Engineer: The target is the bacterial divalent-cation tolerance protein CutA: MLQVLTTTAQLEDAQRIAERLVADRLAACVQIEAPIRSLYRWDNQVQDDTEYRLTAKTTRDRFPTLCACLEEIHPYDVPEIIATLVIAGSPAYLQWVAEQVSE

The starting design is a 92-residue minibinder: SERLERIEAAIRVYSIARRMLQMGSYTMSRLDRLLSYLDMIVGDDPEFQRLQAEAYEGFSDFKEGKIDEEAFLRVVERLLAKYEEMRRRANQ

How does it sit on the target?

Analyst: Every structure and binding effect discussed here is computed, not measured. Two binder helices lie against the target's helical stretch from Asp61 to Glu72. On the first, Arg12 pairs with target Asp24, Ile16 rests on Ala68 and Glu72, and Arg19 pairs with Glu72. On the second, Leu34, Tyr37, Met40 and Ile41 cover a largely nonpolar patch of target Phe63, Pro64, Cys67 and Ala68, while binder Arg30 and Arg33 reach the backbone of a neighbouring target loop.

Engineer: Binder Tyr37 lies against target Cys67, Ala68 and Glu71, and hydrogen bonds to that glutamate. What does methionine in place of Tyr37 do?

Analyst: Predicted binding is greatly reduced, and no reliable bound arrangement emerges. Methionine is nonpolar, but probably cannot stand in for a broad ring and its hydroxyl.

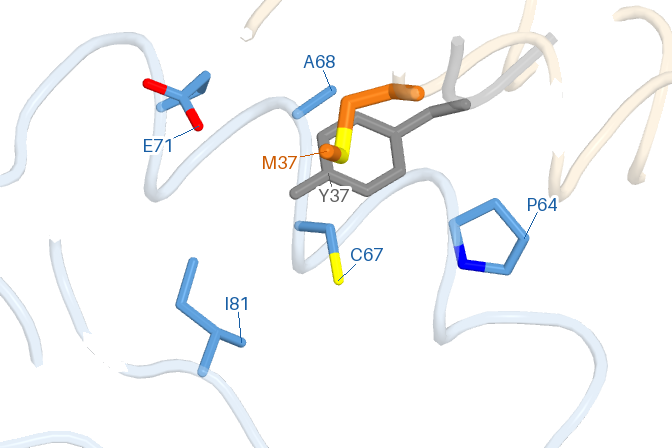
Methionine (orange) in place of binder Tyr37 (gray), with target residues including Cys67, Ala68 and Glu71 in blue. The close-ups each come from a single predicted structure, whose polar contacts are dashed; some don't hold up in repeat predictions, and the text doesn't count them.

Engineer: And glutamate in place of the same Tyr37?

Analyst: That is also a large predicted loss, with the binder's placement uncertain. Besides removing the ring, it would likely put negative charge on a nonpolar patch beside target Glu71.

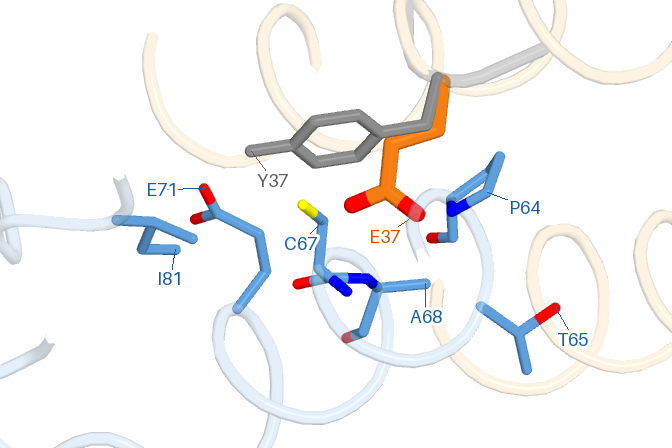
Glutamate in place of binder Tyr37, overlaid on the template's pose, with target Cys67, Ala68 and Glu71.

Engineer: A turn along the helix, binder Met40 touches target Phe63 and Pro64. What about lysine in place of Met40?

Analyst: Predicted binding is sharply reduced. There is no dependable structure to inspect, but a charged tip plausibly suits those two nonpolar rings poorly.

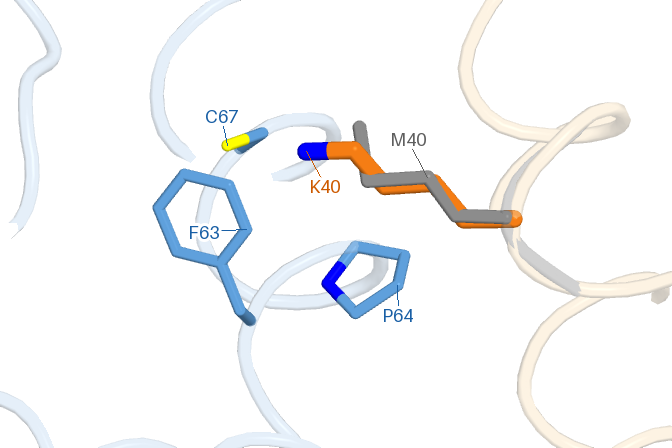
Lysine in place of binder Met40, overlaid on the template's pose, with target Phe63, Pro64 and Cys67.

Engineer: Met23, on the binder's first helix, has no consistent contact with the target. How does arginine in place of Met23 fare?

Analyst: Predicted binding is improved, so this variant becomes the template, the design on which further substitutions are made. Arg23 forms a salt bridge with target Glu72, though binder Arg33 leaves target Val78. Added positive charge beside the glutamate is the likely benefit.

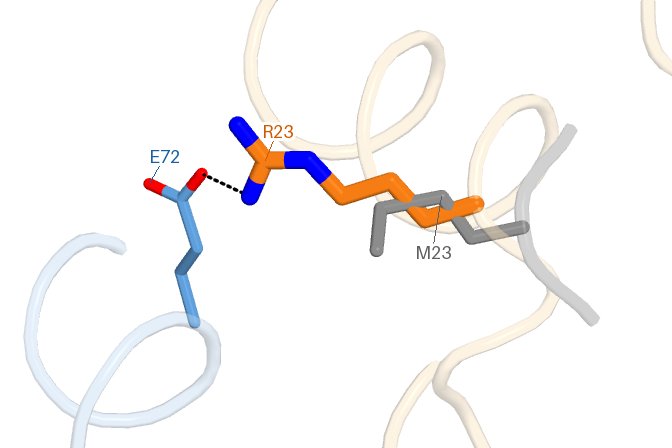
Arginine in place of binder Met23, with target Glu72.

Engineer: Binder Arg19 also has a salt bridge to Glu72. What happens with tyrosine in place of Arg19?

Analyst: A large predicted loss follows. The tyrosine leans on target Glu72, but the salt bridges from binder positions 19 and 23 both disappear. A new hydrogen bond from binder Arg30 to the backbone of target His74 apparently cannot make up for the charge pairing.

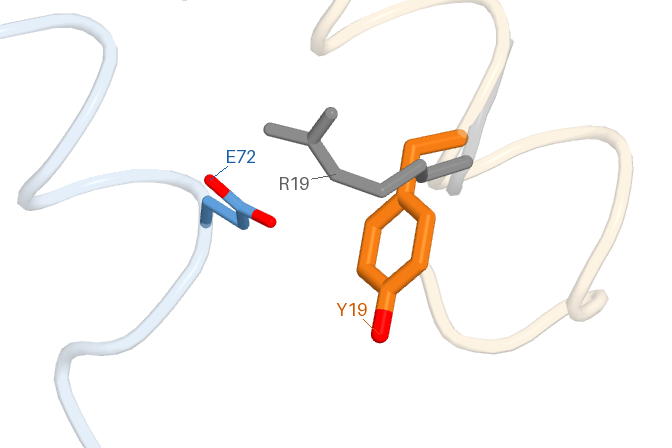
Tyrosine in place of binder Arg19, with target Glu72.

Engineer: Early in the first helix, binder Glu5 sits near target Asp61, another negative charge. What about arginine in place of Glu5?

Analyst: It brings a predicted gain and joins the template. Arg5 only grazes Asp61 here, so the benefit may come mostly from removing repulsion, even though binder Glu8 now approaches the like-charged target Glu103.

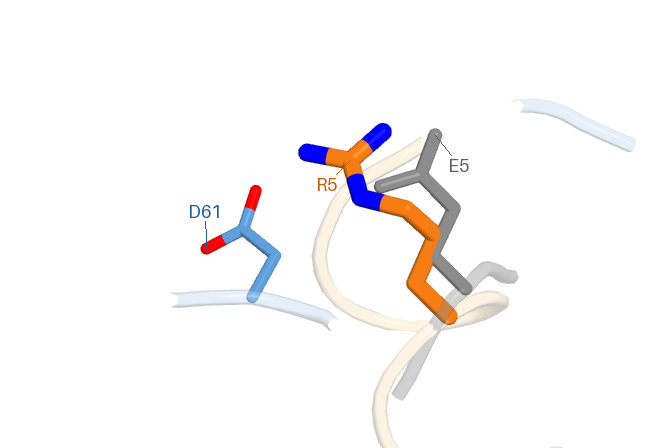
Arginine in place of binder Glu5, with target Asp61.

Engineer: Back at the binder tyrosine that contacts target Cys67, Ala68 and Glu71, how does tryptophan in place of Tyr37 do?

Analyst: Predicted binding is much reduced. The larger ring meets target Phe63 and Cys67, giving up Ala68 and Glu71, hydrogen bond included. Alongside the methionine and glutamate variants, this suggests that the site favors tyrosine's particular shape and hydroxyl.

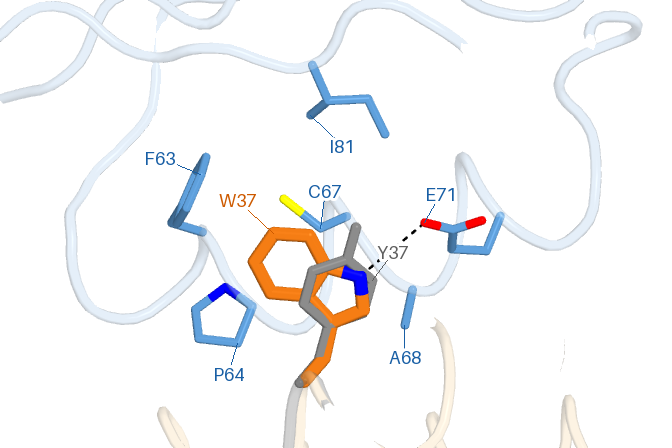
Tryptophan in place of binder Tyr37, with target Phe63, Cys67, Ala68 and Glu71.

Engineer: What of glutamine in place of Met40, the binder residue over target Phe63 and Pro64?

Analyst: The predicted loss is large, and the binder cannot be placed with confidence. Glutamine is uncharged and close to methionine in size, so polarity is probably the drawback it shares with lysine.

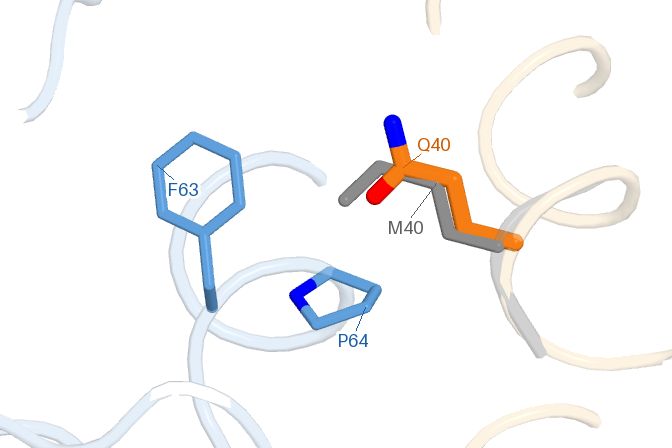
Glutamine in place of binder Met40, overlaid on the template's pose, with target Phe63 and Pro64.

Engineer: One variant combines histidine in place of Thr27, in the binder's loop, with lysine in place of Arg30, on its second helix. The threonine just brushes target Asp77, and the arginine hydrogen bonds to the backbone of target Tyr76. What is the result?

Analyst: Predicted binding is improved, and both substitutions enter the template. His27 rests on target Asp77 and hydrogen bonds to it. Lys30 also touches Asp77, and engages target Glu71 through a salt bridge and a backbone hydrogen bond. Elsewhere, binder Val13 and Ile16 reach target Ala68 and Cys69 respectively, and binder Arg12 trades its salt bridge with Asp24 for a bond to that residue's backbone. A closer match to the acidic Glu71 and Asp77 may explain the gain, but neither substitution can be credited alone.

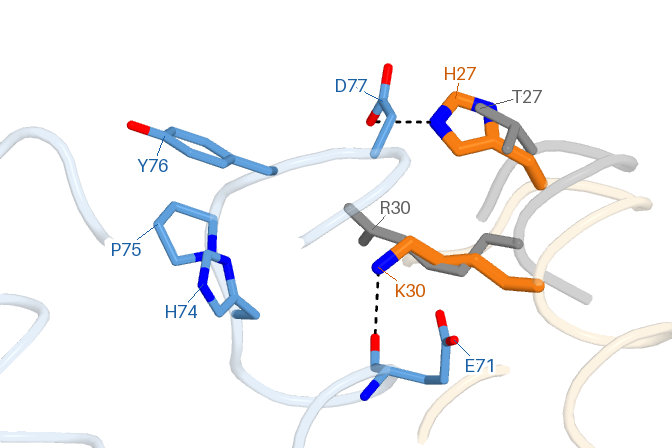
Histidine in place of binder Thr27 and lysine in place of binder Arg30, with target Glu71, Tyr76 and Asp77.

Engineer: Binder Ile41, on the second helix, sits against target Pro64. What does tyrosine in place of Ile41 give?

Analyst: A large predicted loss, with no trustworthy pose. The longer ring may not fit beside the proline, though there are no contacts to confirm that.

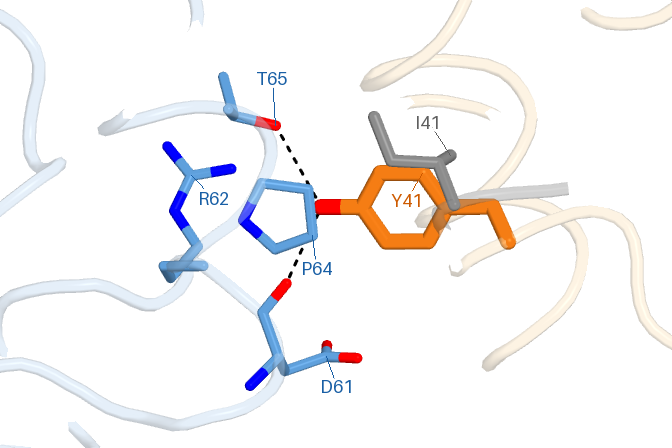
Tyrosine in place of binder Ile41, with target Asp61, Arg62, Pro64 and Thr65.

Engineer: Binder Arg12 now bonds to the backbone of target Asp24, touches Leu26 and Thr65, and lies near the target's positive Arg62. How about methionine in place of Arg12?

Analyst: Predicted binding is strongly reduced. Methionine contacts target Thr65 and Cys69 but loses the hydrogen bond, and binder Val13, Ile16 and Met20 all give up some packing. The arginine may help seat the first helix, which would outweigh any repulsion from Arg62.

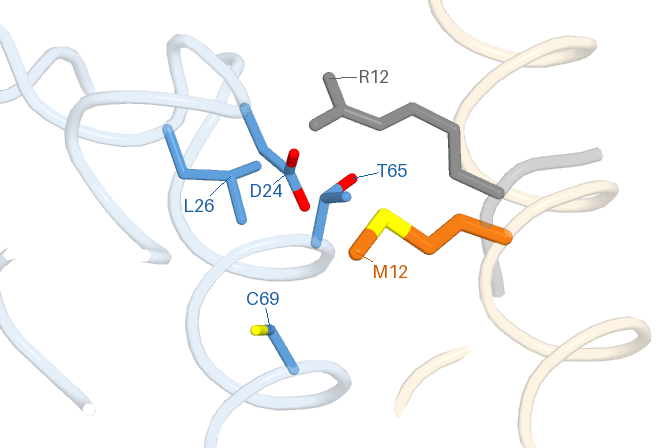
Methionine in place of binder Arg12, with target Asp24, Leu26, Thr65 and Cys69.

Engineer: Its neighbour Val13 touches target Ala68. What comes of isoleucine in place of Val13?

Analyst: This is a predicted gain, carried into the template. Ile13 keeps target Ala68 and extends to Pro64 and Thr65. Its extra carbon probably fills spare room against the target helix.

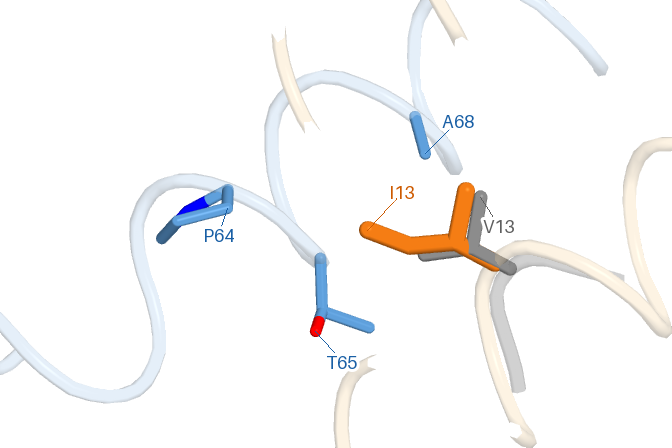
Isoleucine in place of binder Val13, with target Pro64, Thr65 and Ala68.

Engineer: And alanine in place of His27, the binder loop residue that lies on target Asp77 and hydrogen bonds to it?

Analyst: Predicted binding is greatly reduced. Alanine hardly reaches Asp77, binder Ile13 slips off target Pro64, and binder Arg12 returns from the backbone of Asp24 to a salt bridge. With Lys30 still present, this suggests that the histidine matters in its own right.

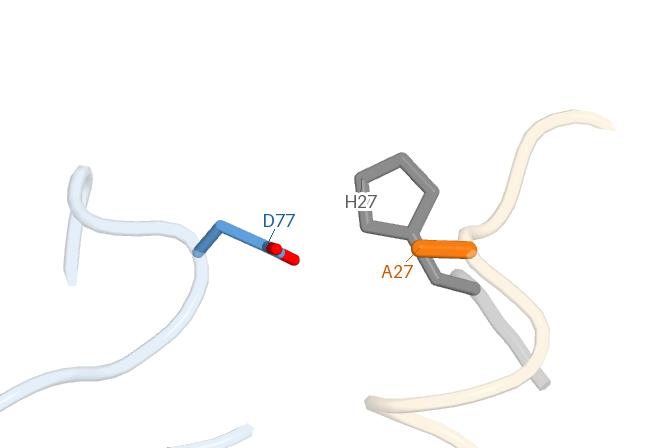
Alanine in place of binder His27, with target Asp77.

Engineer: On the first helix, binder Ile16 contacts target Ala68, Cys69 and Glu72, and binder Met20 now touches Glu72. What about tryptophan in place of Ile16 together with lysine in place of Met20?

Analyst: The pair gives a large predicted loss. Trp16 retains only Glu72, Lys20 makes no lasting contact, and binder Arg12 loses target Thr65 and its bond to the Asp24 backbone. Tryptophan may be too bulky here, but the two effects cannot be separated.

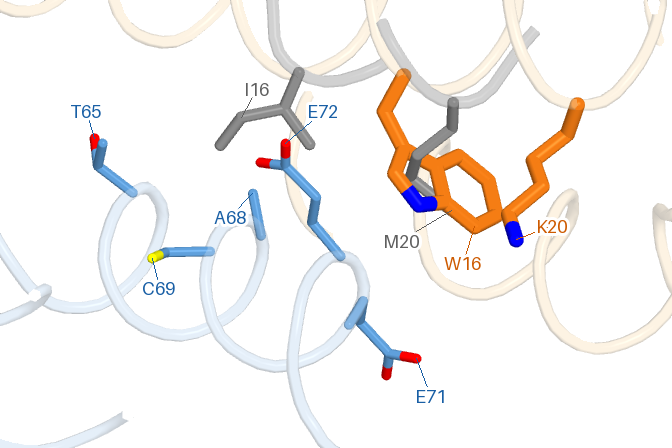
Tryptophan in place of binder Ile16 and lysine in place of binder Met20, with target Ala68, Cys69 and Glu72.

Engineer: Starting from those same contacts, what does glutamine in place of Ile16 do alone?

Analyst: Again, predicted binding is far lower than the template's. Glutamine hydrogen bonds to the backbone of target Ala68 and touches Glu72, but no longer nestles against Ala68 or Cys69. Binder Arg12 and Ile13 shift as in the Ala27 variant. Compact nonpolar packing seems worth more here than an added hydrogen bond.

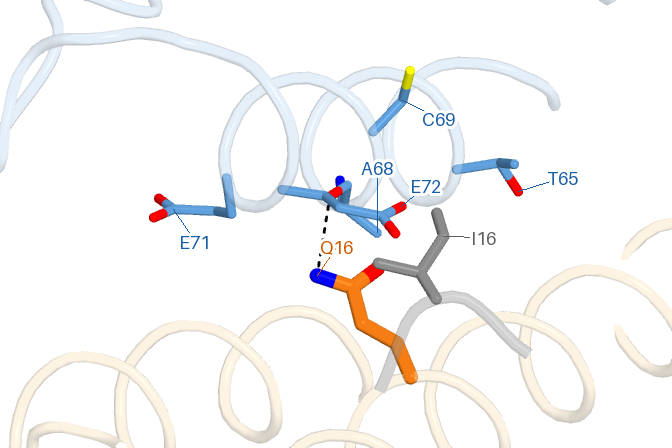
Glutamine in place of binder Ile16, with target Ala68, Cys69 and Glu72.

Engineer: Binder Arg33 lies along target Glu71, forms a salt bridge with it, and bonds to the backbone of Asp77. How does lysine in place of Arg33 compare?

Analyst: The predicted loss is large. Lysine keeps both polar interactions and loses the packing on Glu71, which binder Lys30 picks up. Binder Arg12 and Ile13 again lose the Asp24 backbone bond and Pro64 respectively. Arginine's flat, broad tip may fit better, but the local contacts do not explain so large an effect.

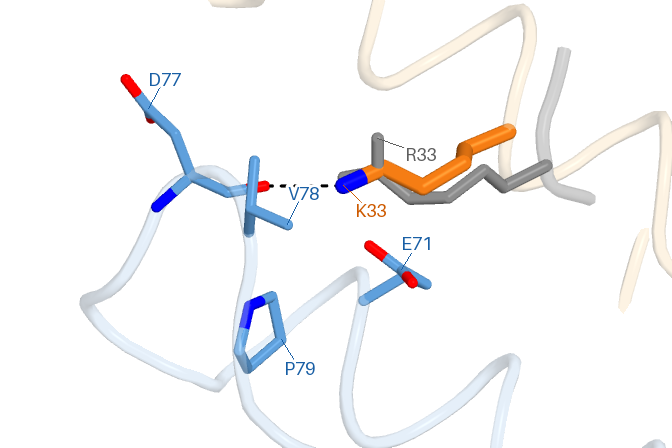
Lysine in place of binder Arg33, with target Glu71, Asp77, Val78 and Pro79.

Engineer: Which design ranks highest overall?

Analyst: The template carrying Arg5, Ile13, Arg23, His27 and Lys30. Its predicted binding is greatly improved over the start, and its interface is modelled with confidence. Its sequence is: SERLRRIEAAIRIYSIARRMLQRGSYHMSKLDRLLSYLDMIVGDDPEFQRLQAEAYEGFSDFKEGKIDEEAFLRVVERLLAKYEEMRRRANQ

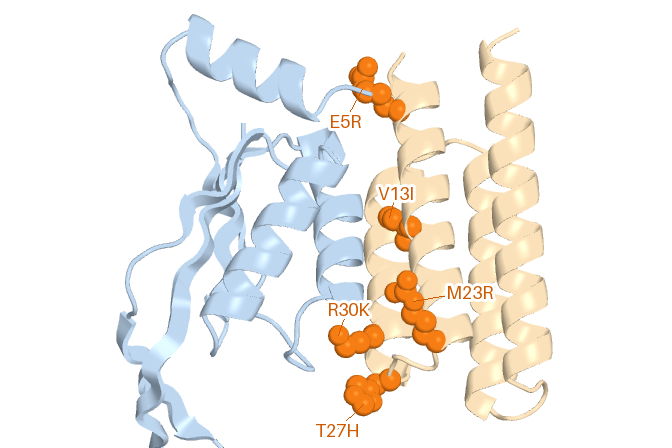
The whole final complex, with the target pale blue, the binder pale orange and side chains that differ from the start as orange spheres.

Engineer: So what does this target want from a binder?

Analyst: The predictions favor a snug nonpolar centre. Binder Ile13, Ile16, Leu34, Met40 and Ile41 cover the target helix from Phe63 to Cys69, and binder Tyr37 adds both a ring and a hydrogen bond to Glu71.

Around that centre, they favor positive charges and hydrogen bond donors facing the target's acidic residues. Binder Arg5 pairs with Asp61 in the final model, Arg19 and Arg23 with Glu72, and Lys30 and Arg33 with Glu71. Binder His27 bonds to Asp77, and Arg12 to the backbone of Asp24.

On the binder, the predictions argue against polar side chains at positions 16 and 40, larger rings at 37 and 41, and giving up the polar contacts at 12, 19, 27 and 37. Even similar residues can differ greatly in predicted binding, as lysine and arginine do at position 33.